# Changing a nanobody against a BolA family regulator

The target is a BolA family transcriptional regulator from Gammaproteobacteria.

Target sequence: MNSEEITHLIKSGISDAEIHVSSEDNIHFEAIVVSNSFIGKRSIQRHQMIYQCLGDSMGNEIHALTISTYTLDEYSNLRPLK

Starting nanobody, numbered sequentially along the chain: EVQLLESGGGEVQPGGSLRLSCAASGFTFSNNIMSWYRQAPGKQREWVSVIWTSGSIDYAESVKGRFTISRDNAKNTLYLQMSSLRAEDTAVYYCAKEVPRGGNFIENYWGQGTLVTVKP

This is the structural model for those sequences.
């Protein structure tokens, strides 16, 4: 399992998402997902949405995944002066 | 290595138009969030516009309706069409590759900038 495959799985389940998955070793992954589908959802709910996209791959082929989630507005607040 | 080269800046009268270009290399252009930023003399660099990998677009309120961002993935080129230019649009304009990182951080890779001067 590589970063591109994880990206495709998440995109299939959250089709409006901007997704950035990175790994230096293809063992430990960091996924950053930006979507307005997260509006009104708490962090645990957002992570559950992503785990549902990954399905059985989570725990079988993906062993270490750090997830960061944002709405578009939350992502925009990370930019300097908007 | 990431390389971004802006062009198309120059002097223009108020109400005028310019088209900025940014030639990109050293990364998969179509898979990356691309933005324009600008820095006016004596001010901090500020965000202007973003184009997402999906093609979704957003603008800073100060430029909405006057600026249009676009990308040509076949040419690895980002564009900013500027119209109805005003004196306050005078700045060095920077192309940026935005890479979100953990810890609520955006890592920006910058071009050299192109100067836009709107003369009174």

Every structure and binding effect described here is predicted by computation rather than measured.

## T53V and E98L

Q: What happens when T53 in CDR2 becomes valine and E98 in CDR3 becomes leucine?

A: The variant is expected to be a much weaker binder than the start, which remains the working design. T53 hydrogen-bonds to target E18, while E98 hydrogen-bonds to target Y75 and forms a salt bridge with R79. Neither hydrophobic side chain can make such bonds, but the variant has no reliable pose, and the two effects cannot be separated.

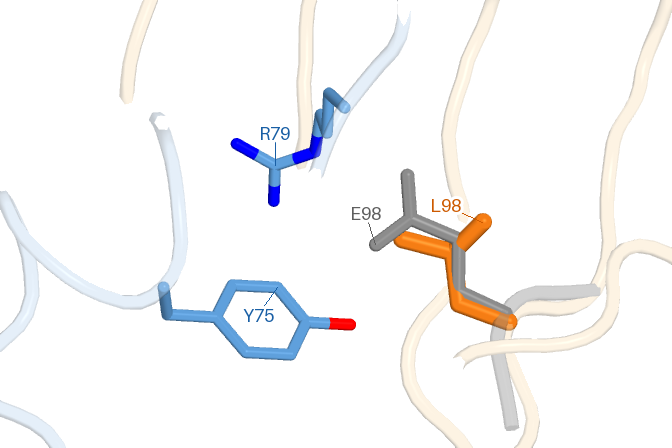
E98L, overlaid on the earlier pose, with the old side chain gray, the new one orange and target Y75 and R79 blue. The close-ups each come from a single predicted structure, whose polar contacts are dashed; the text counts only contacts that most of the models share.

## I106L

Q: Does it matter whether CDR3 position 106 holds isoleucine or leucine?

A: Here I106L is inferior by the score and is dropped. The isoleucine rests against target Y75, L78 and R79. Leucine branches differently and may fit less well in this design, though its complex is too uncertain to tell.

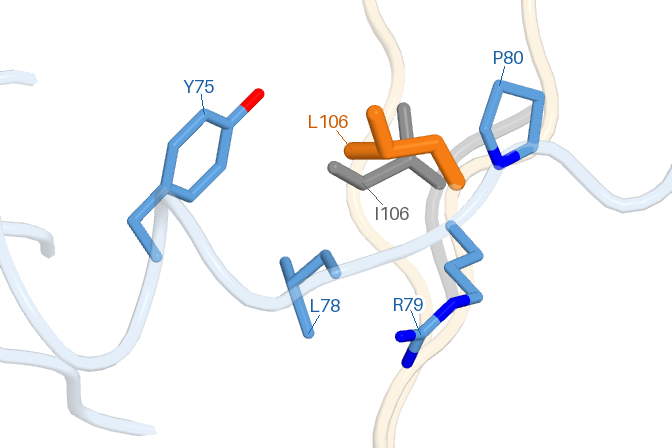
I106L beside target Y75, L78, R79 and P80.

## E98D

Q: How does E98D fare, keeping the negative charge on a shorter side chain?

A: It is predicted to bind far more weakly, so E98 stays. No dependable pose emerges, but charge alone appears insufficient: glutamate's extra carbon probably provides the reach to target Y75 and R79.

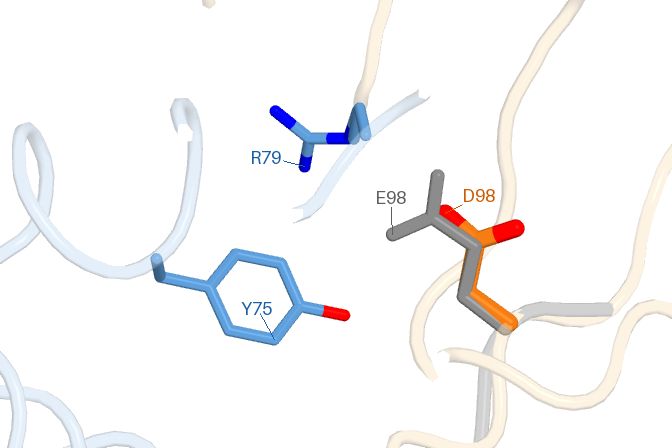
E98D, overlaid on the earlier pose, with target Y75 and R79.

## N104F

Q: What does an aromatic ring do in place of N104 in CDR3?

A: N104F is expected to be a weaker binder and is set aside. The asparagine hydrogen-bonds to target Y70, which a phenylalanine side chain cannot do. That is a plausible cost, although the variant cannot be placed with confidence.

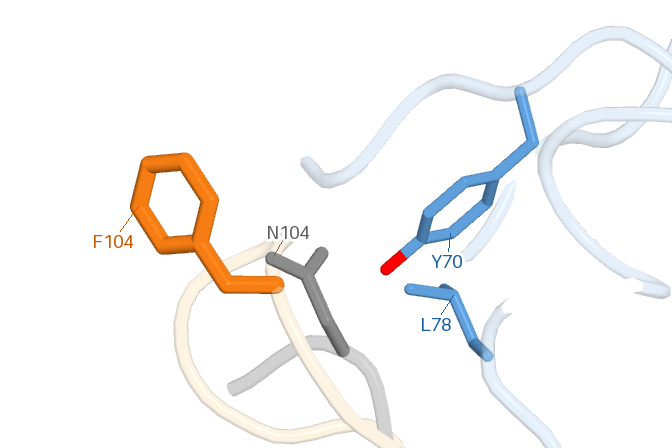
N104F near target Y70 and L78.

## G102Q

Q: What follows when G102 in CDR3 acquires a glutamine side chain?

A: The variant is predicted to bind more tightly and becomes the working design. Glycine only grazes the target's strand residues E30, I32 and S68, whereas glutamine lies against E30 and hydrogen-bonds to S68. A long, neutral, polar side chain seems to suit this polar patch.

Elsewhere, binder I33 gains contact with target E18 and H20. Binder Y37 and E46 lose their contacts with target P80 and L81, and binder S54 loses its backbone hydrogen bond to E18.

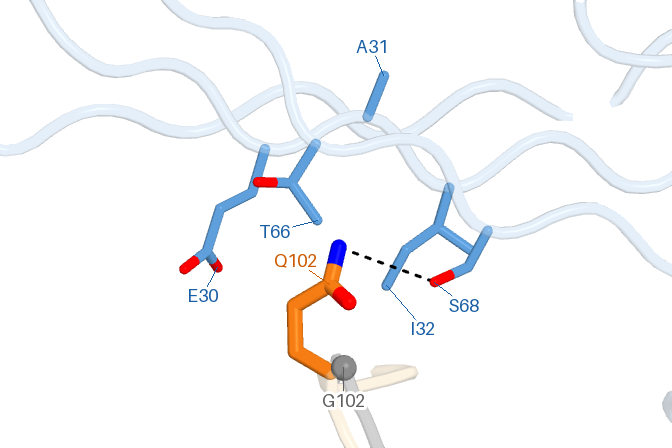
G102Q with target E30, A31, I32, T66 and S68.

## N31S and N108Q

Q: What comes of pairing two conservative changes, N31S in CDR1 and N108Q in CDR3?

A: The pair is inferior by the score and is not kept. Before and after, position 31 only brushes target H20, as position 108 does target P80. Binder E98 stops packing against target R79, but the contacts give no clear explanation and single out neither change.

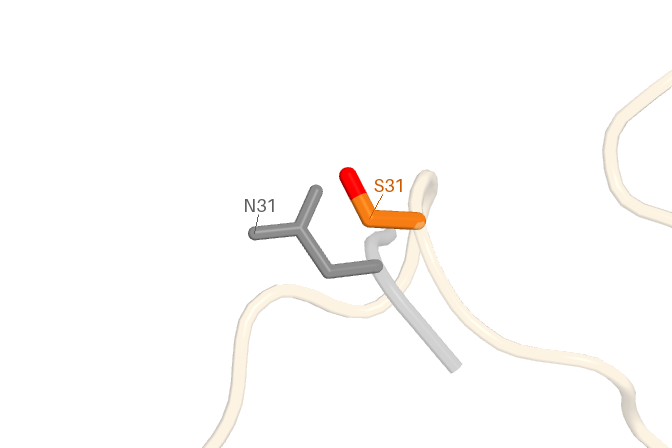
N31S, with no target residue close enough to draw.

## I33P

Q: How does CDR1 respond to proline in place of I33?

A: I33P is predicted to bind much more weakly, so isoleucine remains. I33 sits against target E18 and H20, while the variant yields no trustworthy pose. Proline restricts the backbone and removes its amide hydrogen, so it may distort the loop as well as sacrifice that packing.

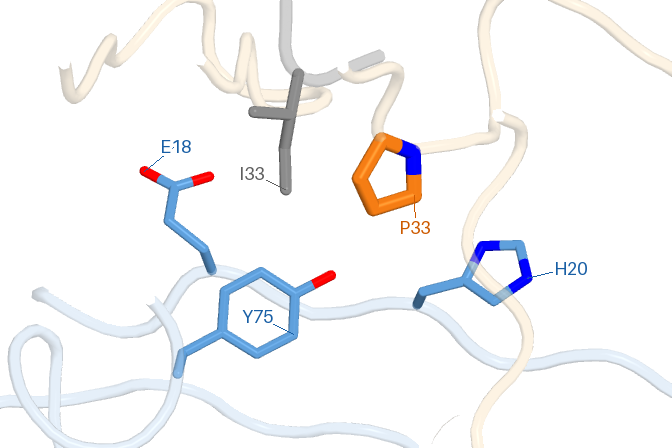
I33P beside target E18, H20 and Y75.

## R101H

Q: What is the effect of exchanging R101 in CDR3 for histidine?

A: The variant is expected to be a weaker binder, and R101 is retained. Arginine scarcely reaches target I32, and histidine only skims I32 and Y70. These faint contacts do not account for the result.

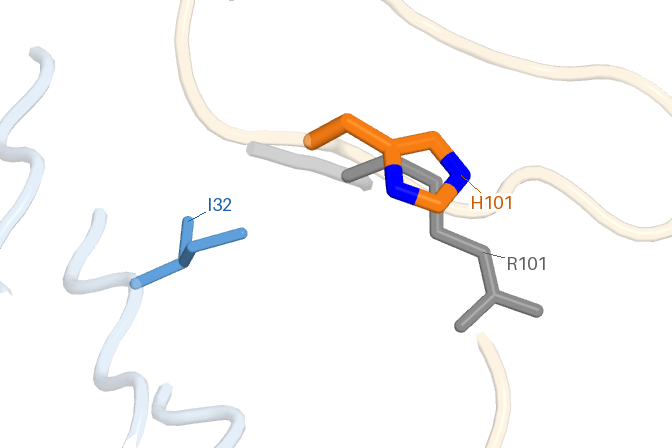
R101H near target I32.

## W52Y

Q: How does tyrosine compare with tryptophan at CDR2 position 52?

A: W52Y is about level by the score, leaving the working design as it is. Tyrosine keeps tryptophan's contacts with target E18, L72 and Y75, loses V34 and adds a hydrogen bond to R79. Binder S54 regains its backbone bond to E18, while binder I33 loses target H20. The gains and losses may simply cancel.

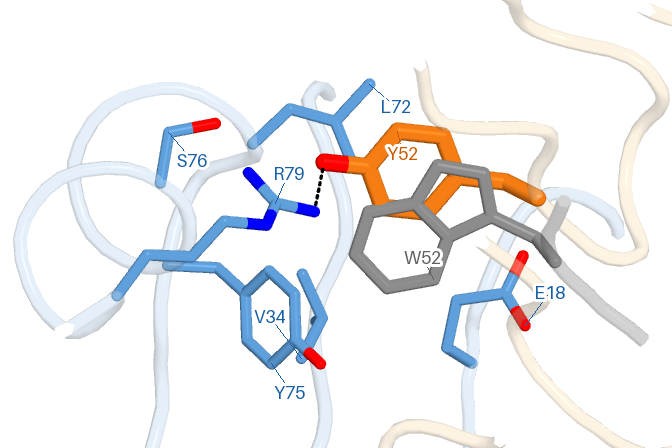
W52Y among target E18, V34, L72, Y75, S76 and R79.

## N104Y

Q: What if N104 in CDR3 becomes tyrosine, a ring that carries a hydroxyl?

A: N104Y is far inferior by the score and is discarded. The ring leans on target Y70, but the hydrogen bond to it disappears, as does binder I33's contact with target H20. Together with N104F, this suggests that a small polar partner serves Y70 better than aromatic bulk.

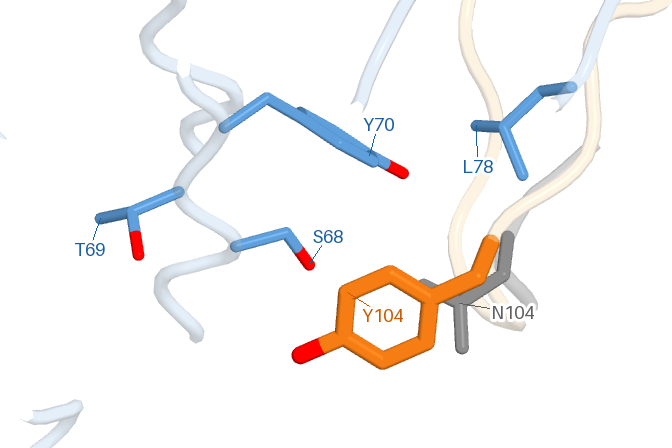
N104Y with target S68, T69, Y70 and L78.

## W52L and S54T

Q: What happens when CDR2 takes a smaller side chain through W52L and a larger one through S54T?

A: The variant is expected to be a stronger binder, and both changes join G102Q in the working design. Leucine gives up target V34 but still meets E18, L72 and Y75. Where serine hardly reaches E18, threonine packs against it and makes a backbone hydrogen bond.

The surroundings shift too. Binder Y37 gains target P80, binder D58 gains target L72, and binder W47 moves from target R79 to S76. Binder E98 loses its packing and salt bridge with R79. A closer fit around E18 may outweigh those losses, but neither change can be credited alone.

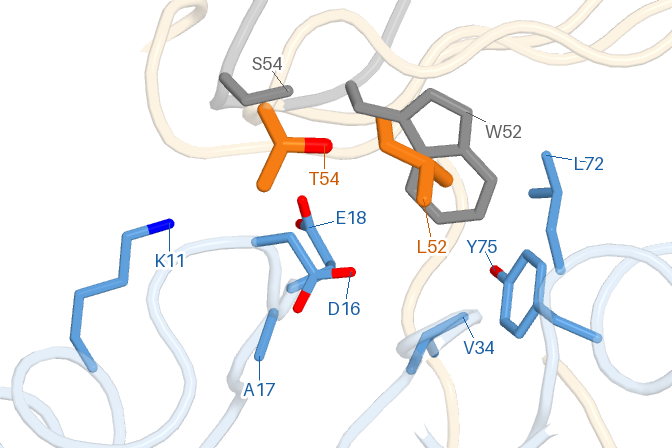
W52L and S54T with target residues including E18, V34, L72 and Y75.

## S56W

Q: What does a bulky tryptophan do in place of S56 in CDR2?

A: Predicted binding is essentially unchanged, and S56 stays. Serine just grazes target L72, while tryptophan covers L72 and S76 on the helix. Binder W47 trades S76 for target R79 and K82, and binder D58 forms a salt bridge with K82. However, binder L52 loses L72 and binder Y37 loses target P80, so the ring seems largely to redistribute contact.

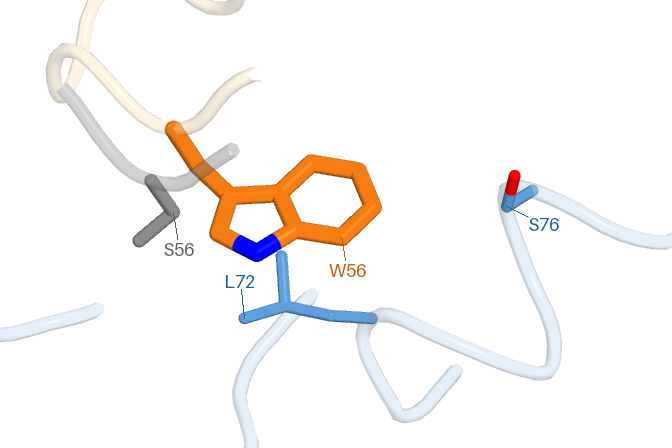
S56W beside target L72 and S76.

## Q102Y

Q: How does tyrosine fare in place of Q102 in CDR3?

A: Q102Y is expected to bind about as well and is not adopted. In the working design, glutamine touches target E30 and hydrogen-bonds to S68 and the backbone of A31. Tyrosine lacks those bonds but lies against E30 and T66, so packing can apparently substitute for them here.

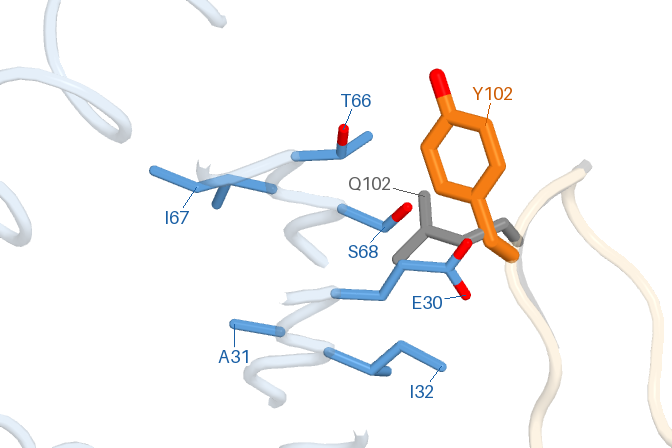
Q102Y with target E30, A31, I32, T66, I67 and S68.

## T54E

Q: What results from a negative charge at CDR2 position 54?

A: T54E is predicted to bind more weakly, so threonine is kept. The packing and backbone bond to target E18 vanish, leaving only glancing contact with K11, A17 and E18. Binder L52 also loses target Y75. Repulsion between the new glutamate and E18 is a likely contributor.

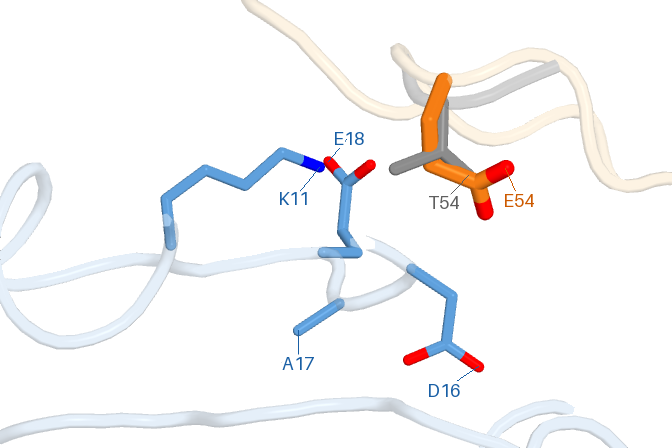
T54E near target K11, D16, A17 and E18.

## I57E

Q: And if glutamate instead replaces I57, further along CDR2?

A: I57E makes little difference by the score and is not carried forward. Either side chain makes only marginal contact with target L72, so this position probably lies too far out for its chemistry to matter much.

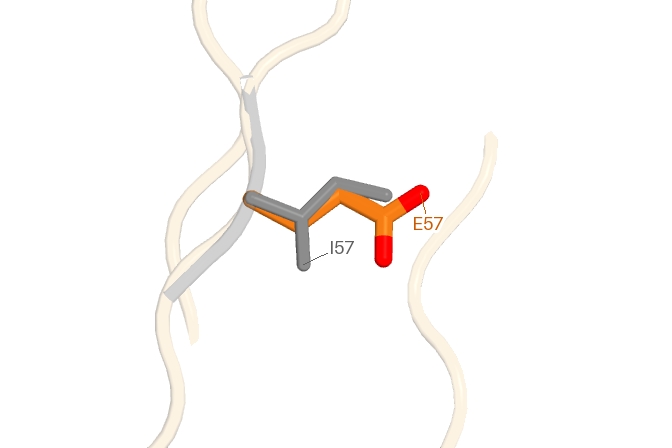
I57E, with no target residue near enough to show.

## I106L alongside W52L, S54T and G102Q

Q: How does I106L in CDR3 fare in the present working design?

A: This time it is superior by the score, and it joins the working design. Isoleucine here contacts target Y75 and L78, with backbone-to-backbone hydrogen bonds to R79 and L81. Leucine preserves all of these and adds packing against R79 and P80, although binder P100 loses target H20.

The starting design lacks those backbone bonds, so the loop may now sit where leucine's shape is useful. The same change can have opposite effects in different backgrounds.

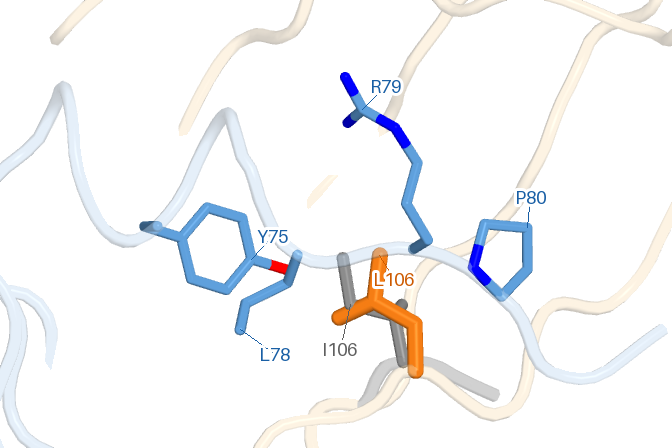
I106L with target Y75, L78, R79 and P80.

## L106Q

Q: What if L106 in CDR3 becomes glutamine, similar in size but polar?

A: The variant is expected to be a far weaker binder, so leucine stays. Glutamine keeps the backbone bonds and the contact with target Y75, even adding a hydrogen bond to it, but no longer packs against L78, R79 or P80. Binder L52 also loses Y75, and binder Q102 loses target A31 and T66. The new bond seems a poor exchange for nonpolar contact along the target's loop.

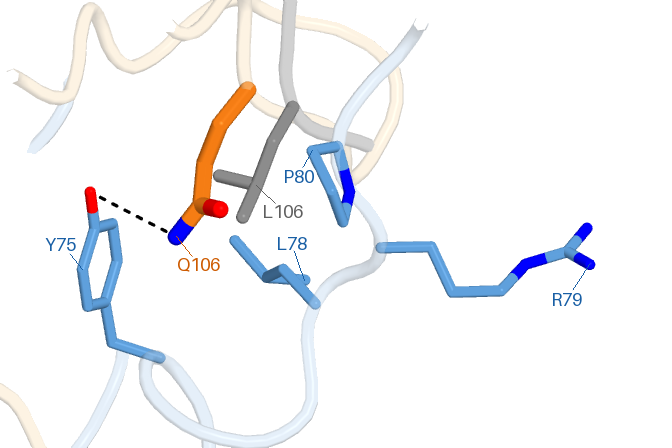
L106Q beside target Y75, L78, R79 and P80.

## P100F

Q: What happens when phenylalanine replaces P100 in CDR3?

A: P100F is far inferior by the score and is rejected. Proline nestles against target I32 and Y75. Phenylalanine keeps I32 but leaves Y75 for Y70 and L78, while binder Q102 loses its hold on target A31, T66 and S68. The larger ring may push the loop out of position.

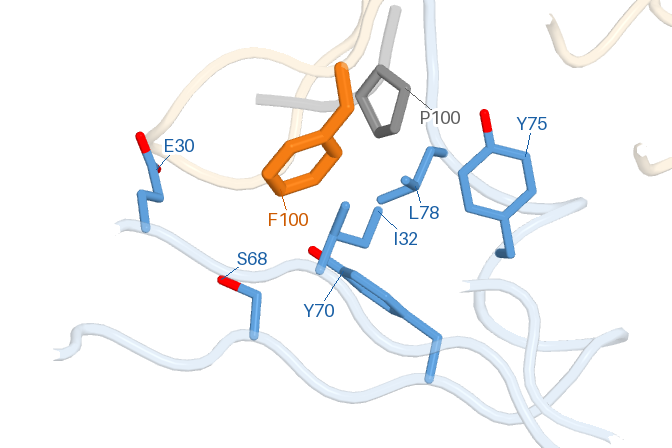
P100F among target E30, I32, S68, Y70, Y75 and L78.

## P100L

Q: How does the aliphatic leucine compare with P100?

A: P100L is predicted to bind much more weakly, and proline remains. Leucine retains target I32 and Y75 and adds Y70 and L78. Yet binder I33 loses target H20, binder L52 trades Y75 for target V34, and binder Q102 loses its bond to target A31. Both replacements disturb Q102, suggesting that compact, rigid proline shapes the loop in a way extra contact cannot replace.

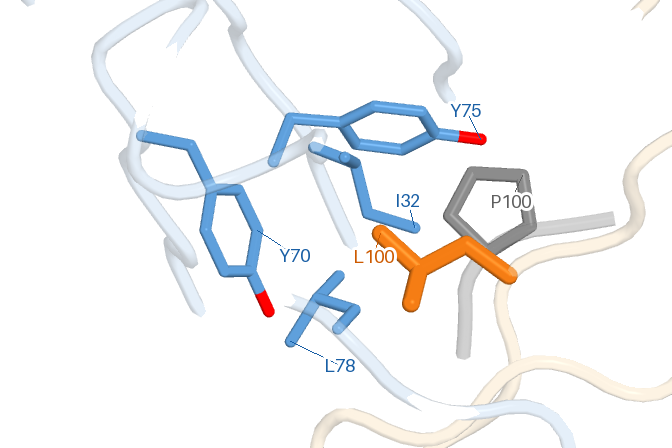
P100L with target I32, Y70, Y75 and L78.

## The resulting design

The best design overall carries W52L, S54T, G102Q and I106L. It is predicted to bind far more tightly than the start, and its interface is modelled with confidence.

Final sequence: EVQLLESGGGEVQPGGSLRLSCAASGFTFSNNIMSWYRQAPGKQREWVSVILTTGSIDYAESVKGRFTISRDNAKNTLYLQMSSLRAEDTAVYYCAKEVPRQGNFLENYWGQGTLVTVKP

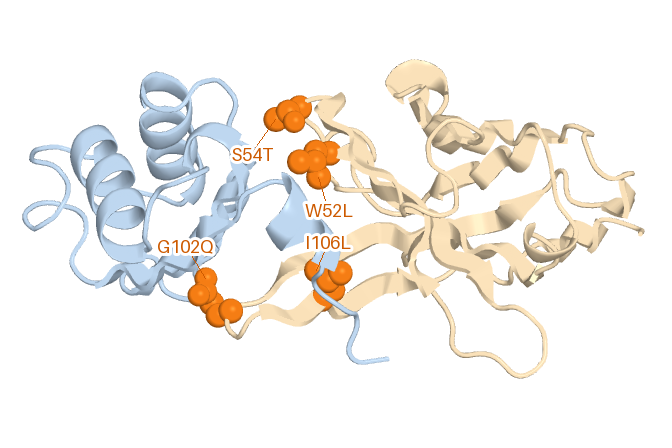
The whole complex, with the target pale blue, the binder pale orange and the side chains that differ from the start as orange spheres.

## What this target wants from a binder

The predictions favor a CDR3 that spans the target's strands, its helix residue Y75 and the loop beyond. In the binder, that means compact P100 against target I32 and Y75, a full-length glutamate at 98 bonding to Y75, and small, polar N104 bonding to target Y70. Position 102 does better with glutamine than glycine, and tyrosine serves about equally. Position 106 favors a nonpolar side chain along target L78 to P80, with leucine preferred once the other changes are present.

Around target E18, the favored binder has I33, a hydrogen-bonding T53, and L52 paired with T54. Framework residues Y37, R45, W47 and W110 add contact with the target's final stretch, while positions 56 and 57 tolerate the changes tried.

The predictions argue against aromatic rings at 104, bulk at 100, proline at 33, aspartate at 98, glutamine at 106 and a negative charge at 54. They also disfavor R101H and the N31S and N108Q pair, for reasons the contacts leave unclear. Throughout, a new contact needs weighing against what the rest of the binder gives up for it.